# Minibinder variants against a prolyl 4-hydroxylase domain protein

The target was the prolyl 4-hydroxylase alpha subunit Fe(2+) 2OG dioxygenase domain-containing protein from Gammaproteobacteria.

Target sequence: MPANVKTRILFRSKHLNLYLVRYPEGHKVGPHLDMISEGRLYKLNCVLVKPKAGGEFSCEKNIFNLFGRVYLFRPDLYQHRVSKIERGSRWLLSFSLNTPGAGEPA

Starting binder sequence: LKEFLRDNAKFPSDAKIALRKALKYLRGIKNGKAKEALRELSDEPISEEAEIDLDEFARKIKEEFKDTKDLDKMIATLEQALAALN

All structures and binding outcomes here were computed, not measured.

## Step 1: Arg6 to Val

With Arg6 changed to Val, the binder was expected to bind less tightly than the starting design, which remained the baseline. Arg6, in helix 1, had sat near the target's Arg40. Removing that like-charge pairing left no reliably modelled complex, a result the contacts did not explain.

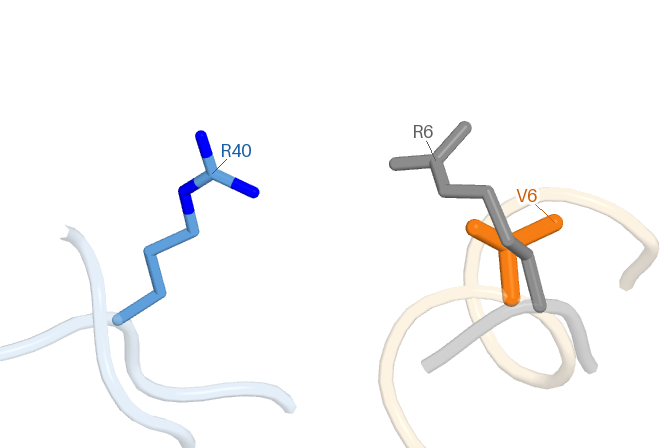
Arg6 to Val beside target Arg40, with the old side chain gray, the new one orange and the target blue. Only one of the repeated predictions is pictured each time, with dashes for its possible hydrogen bonds; the text counts only contacts that most of the models share.

## Step 2: Phe11 to Ile and Arg39 to Glu

The binder carrying Phe11 to Ile and Arg39 to Glu matched the baseline in predicted binding and was set aside. Loop residue 11 still touched target His15, trading Pro100 for Leu97 and Thr99. Position 39 made no lasting contact either way, while binder Asp7 lost its polar bonds to target Arg40 and Tyr42.

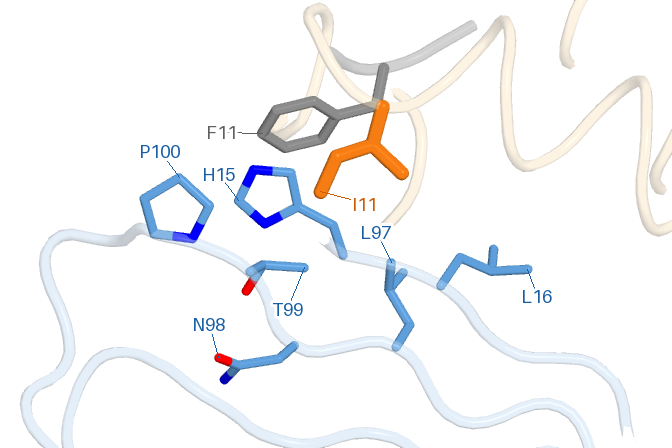
Phe11 to Ile among target His15, Leu97, Thr99 and Pro100.

## Step 3: Glu64 to Asp

The Glu64 to Asp mutant was predicted to bind less avidly and was dropped. Glu64, in helix 4, had lain against target Val49, salt-bridged Arg69 and hydrogen-bonded to the Lys50 backbone. The mutant could not be placed with confidence. Asp kept the charge but, one carbon shorter, probably lacked the reach.

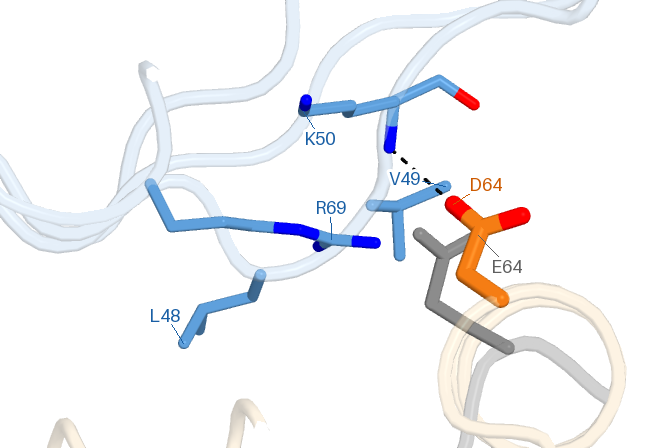
Glu64 to Asp near target Val49, Lys50 and Arg69.

## Step 4: Ala18 to Gly and Ile61 to Tyr

The computed verdict on Ala18 to Gly with Ile61 to Tyr was strongly detrimental, and neither was kept. Ala18 had nestled against target Phe11, Leu16 and Phe95, and Ile61 against Leu48 and Val49. No dependable complex emerged. Glycine may have loosened helix 2, or tyrosine crowded its site; their effects could not be separated.

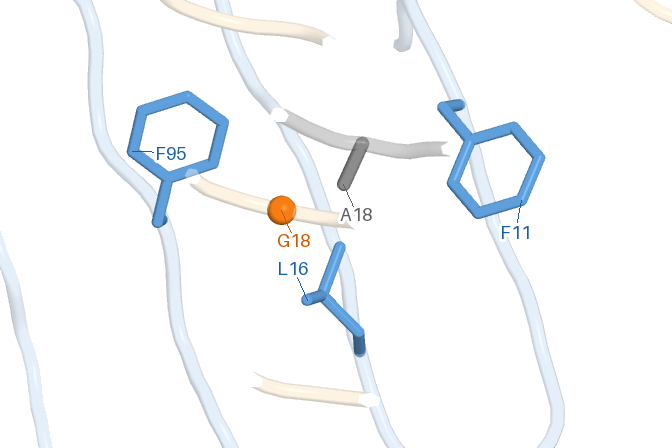
Ala18 to Gly beside target Phe11, Leu16 and Phe95.

## Step 5: Glu56 to Val

When modelled, Glu56 to Val appeared to impair binding severely, so the baseline stood. Glu56 had only grazed target Arg22, too little to explain the loss, and the variant's placement was uncertain. Valine's branched side chain, which suits helices poorly, may have unsettled helix 4.

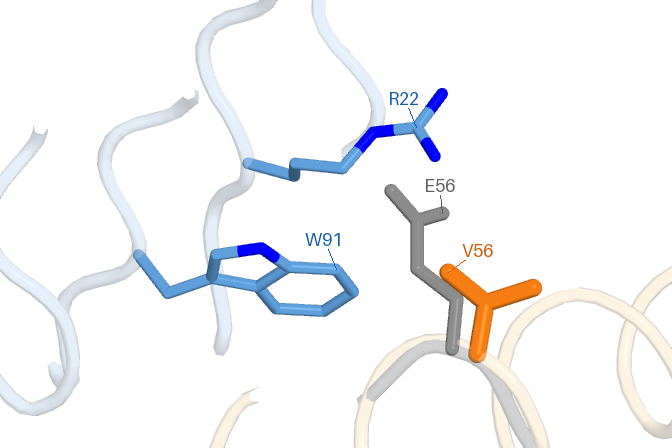
Glu56 to Val near target Arg22 and Trp91.

## Step 6: Ile52 to Met and Glu64 to Asp

With Ile52 to Met and Glu64 to Asp, binding was expected to weaken, and the pair was discarded. Ile52 had rested on target Trp91, but the new contacts could not be established. Asp64 had already been unfavorable alone, so methionine was not necessarily to blame.

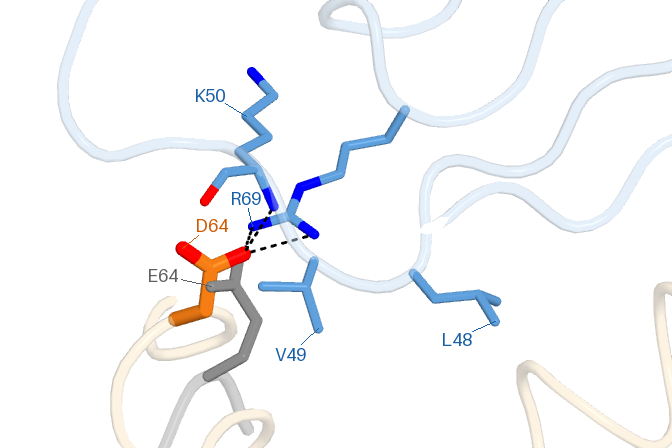
Glu64 to Asp with target Leu48, Val49, Lys50 and Arg69.

## Step 7: Asp53 to Trp

The binder bearing Asp53 to Trp was predicted to equal the baseline and was not adopted. Where Asp53 had lacked a steady partner, tryptophan lay against target Lys6 and Trp91. Binder Ile52 lost its own contact with Trp91, perhaps offsetting the gain.

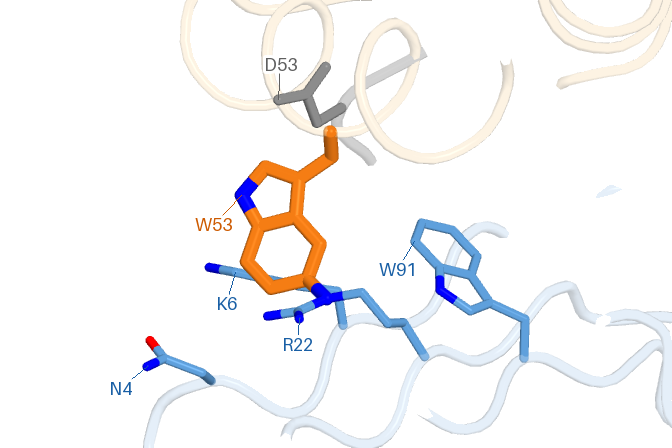
Asp53 to Trp among target Asn4, Lys6, Arg22 and Trp91.

## Step 8: Asn8 to Leu

The Asn8 to Leu mutant was predicted to bind far more avidly and became the baseline. Asn8, in helix 1, had merely brushed target Leu97, whereas leucine settled against both Phe95 and Leu97. Covering these hydrophobic strand residues with a nonpolar side chain probably drove the gain. Binder Glu49 and Asp53 also formed salt bridges to target Lys6.

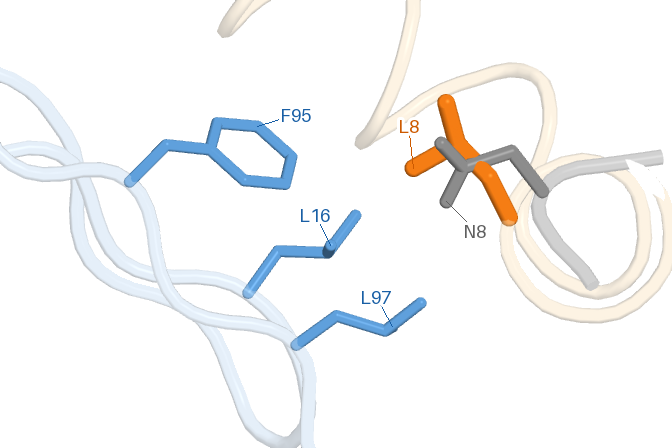
Asn8 to Leu beside target Leu16, Phe95 and Leu97.

## Step 9: Glu3 to Leu and Met74 to Trp

Glu3 to Leu with Met74 to Trp was computed to be detrimental and went no further. Position 3 stayed at the fringe. Met74 had touched target Val70, and tryptophan added Cys46, Leu48 and Arg69. However, binder Phe65 and Asp70 lost their hold on Arg69, suggesting that the bulky ring disturbed its neighbors.

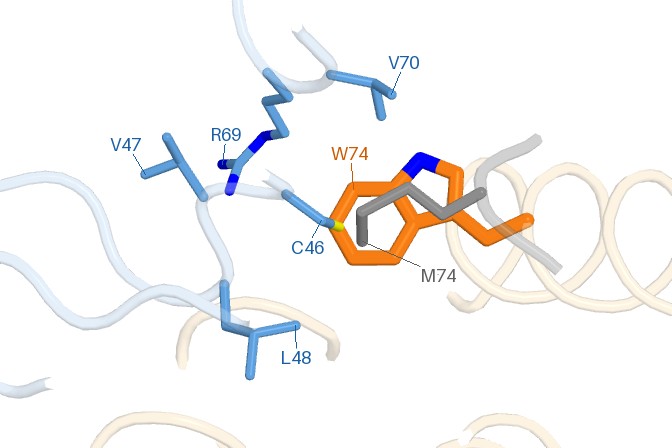
Met74 to Trp near target Cys46, Leu48, Arg69 and Val70.

## Step 10: Leu8 to Glu

In the model, Leu8 to Glu appeared to impair binding greatly, so leucine stayed. Glutamate abandoned target Phe95 and Leu97 for Tyr42 and a salt bridge with Arg40. That charge pair apparently could not replace the hydrophobic packing.

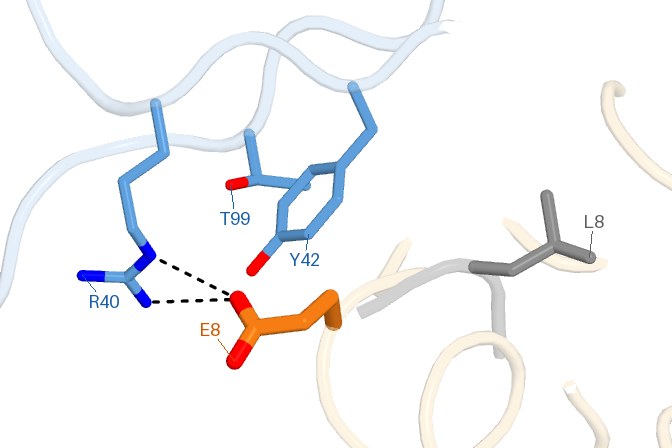
Leu8 to Glu near target Arg40, Tyr42 and Thr99, with the old binder overlaid on the new pose.

## Step 11: Lys10 to Ala

With Lys10 changed to Ala, the binder was expected to bind about as tightly, and the baseline held. Alanine removed a positive charge near target Arg40 and found no partner of its own, so any repulsion there was probably minor.

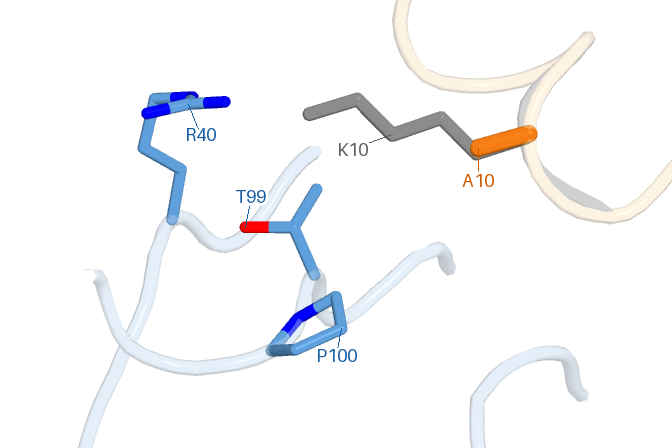
Lys10 to Ala near target Arg40, Thr99 and Pro100.

## Step 12: Asp53 to Phe and Ala81 to Ile

The binder carrying Asp53 to Phe and Ala81 to Ile outperformed the baseline in predicted binding and replaced it. Position 53 exchanged a salt bridge with target Lys6 for packing against Lys6, Arg8, Leu20 and Trp91, while Ile81 hardly reached target Leu44. Phe53 looked the likelier contributor, but neither change was isolated, and tryptophan's earlier tie suggested that not just any ring would do.

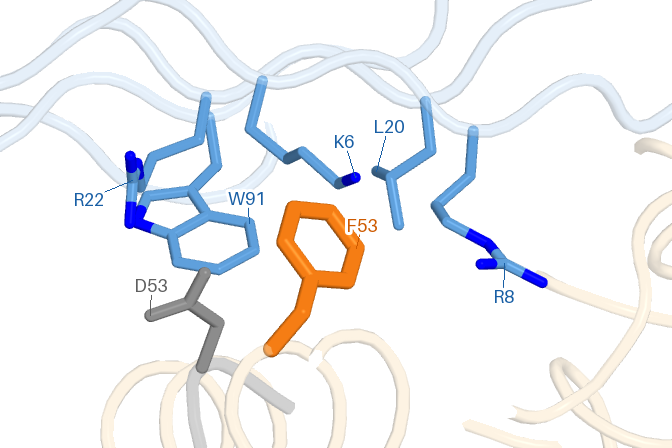
Asp53 to Phe among target Lys6, Arg8, Leu20, Arg22 and Trp91.

## Step 13: Ala22 to Ile and Leu38 to Met

The mutant with Ala22 to Ile and Leu38 to Met was predicted to bind much as the baseline did and was left behind. Ile22 touched target Leu18 just as alanine had, while Met38 kept target Leu20 but lost Leu10. Neither side chain found a new partner.

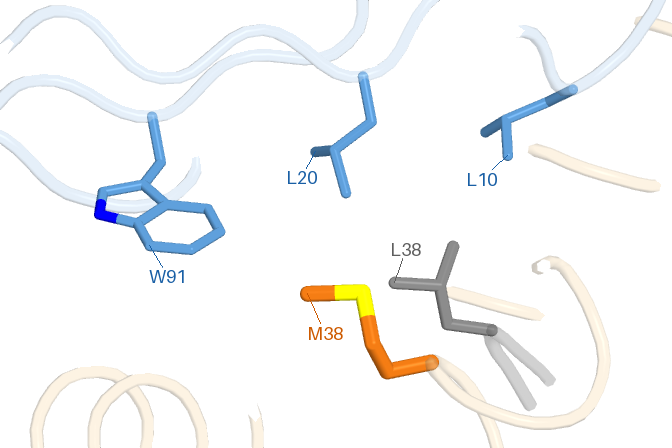
Leu38 to Met near target Leu10, Leu20 and Trp91.

## Step 14: Phe65 to Pro

The computed verdict on Phe65 to Pro was neutral, and phenylalanine stayed. Proline gave up this loop position's contacts with target Leu48 and Arg69. Either they mattered little or new packing elsewhere, such as binder Lys60 against target Trp91, compensated.

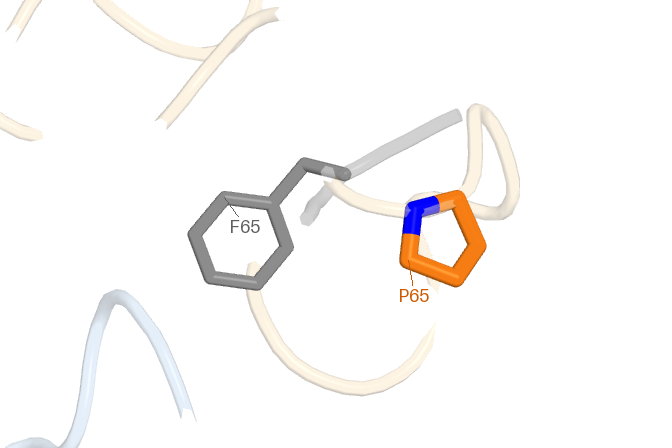
Phe65 to Pro, with the old binder overlaid on the new pose and no target residue close enough to draw.

## Step 15: Phe4 to Glu

Once modelled, Phe4 to Glu appeared to weaken binding sharply and was rejected. The helix 1 ring had sat against target Tyr42, Leu72 and Leu97, and the variant had no convincing bound arrangement. A charge was probably costly to bury in that largely nonpolar patch.

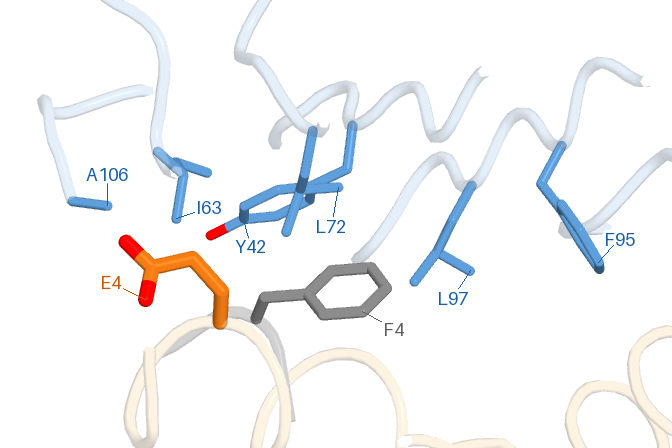
Phe4 to Glu among target Tyr42, Leu72, Phe95 and Leu97.

## Step 16: Phe11 to Asn

With binder Phe11 changed to Asn, binding was expected to stay about level, leaving the baseline in place. Asparagine kept target His15 but lost Leu97 and Pro100. Like isoleucine earlier, it suggested that this loop did not need an aromatic ring.

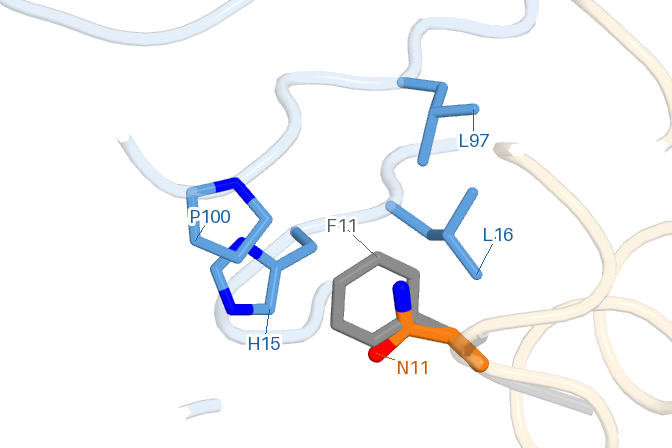
Phe11 to Asn near target His15, Leu97 and Pro100.

## Step 17: Ile29 to Val

The binder bearing Ile29 to Val tied with the baseline in predicted binding and was not retained. The shorter side chain no longer reached target Leu48 from helix 2, a contact that seemed dispensable.

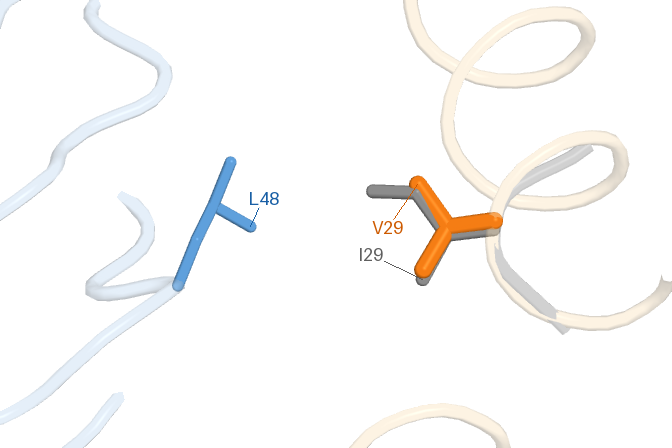
Ile29 to Val beside target Leu48.

## Step 18: Glu44 to Trp

The Glu44 to Trp mutant was predicted to bind about as avidly, so glutamate remained. Tryptophan still leaned on target Arg8 but lost the salt bridge and backbone hydrogen bond to it. Binder Ser42 and Asp43 also lost hydrogen bonds, suggesting that this loop's polar contacts were replaceable.

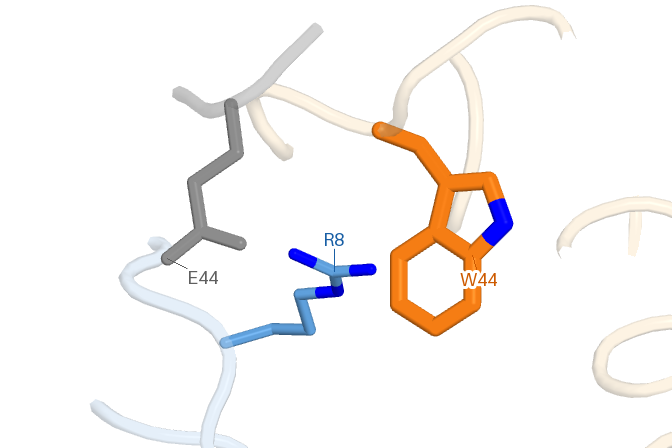
Glu44 to Trp beside target Arg8, with the old binder overlaid on the new pose.

## Step 19: Tyr25 to Leu

Tyr25 to Leu was computed to be beneficial and was carried forward. Leucine kept target Leu93 and let go of Leu20, while binder Lys60 gained contact with target Trp91. These shifts did not clearly explain the improvement, though leucine may have suited helix 2 and the nonpolar surface better.

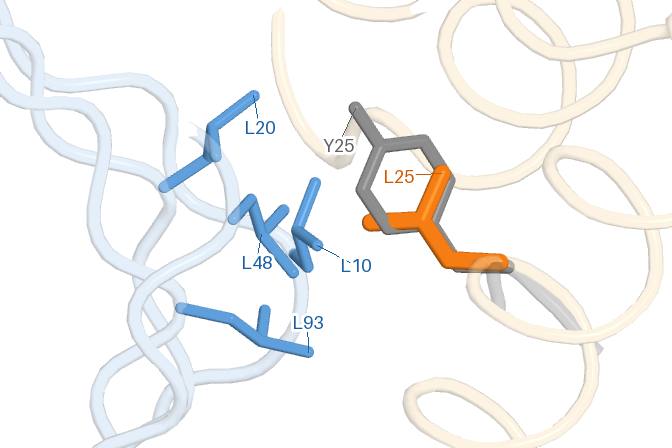
Tyr25 to Leu among target Leu10, Leu20, Leu48 and Leu93.

## The best design and what the target wants

The best design combined Asn8 to Leu, Tyr25 to Leu, Asp53 to Phe and Ala81 to Ile. It was predicted to bind far better than the start, with a confidently modelled interface.

Final sequence: LKEFLRDLAKFPSDAKIALRKALKLLRGIKNGKAKEALRELSDEPISEEAEIFLDEFARKIKEEFKDTKDLDKMIATLEQILAALN

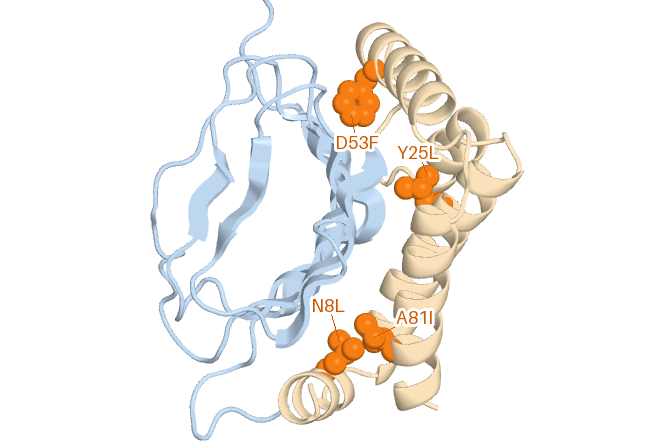
The final complex, with the target pale blue, the binder pale orange and side chains that differ from the start as orange spheres.

The predictions favored hydrophobic cover for the target's strands, most clearly binder Phe4 and Leu8 over target Tyr42, Leu72, Phe95 and Leu97. They also favored leucine at binder position 25 against target Leu93 and, in a change paired with Ile81, phenylalanine at 53 beside target Trp91. Glutamate was preferred at binder positions 56 and 64, which in the final model paired with target Arg22 and Arg69.

Binder positions 10, 11, 29, 44 and 65 tolerated the substitutions tried. The predictions argued against a negative charge at 4 or 8, a shorter acid at 64 and valine at 6 or 56, as well as the combinations of Gly18 with Tyr61 and Leu3 with Trp74.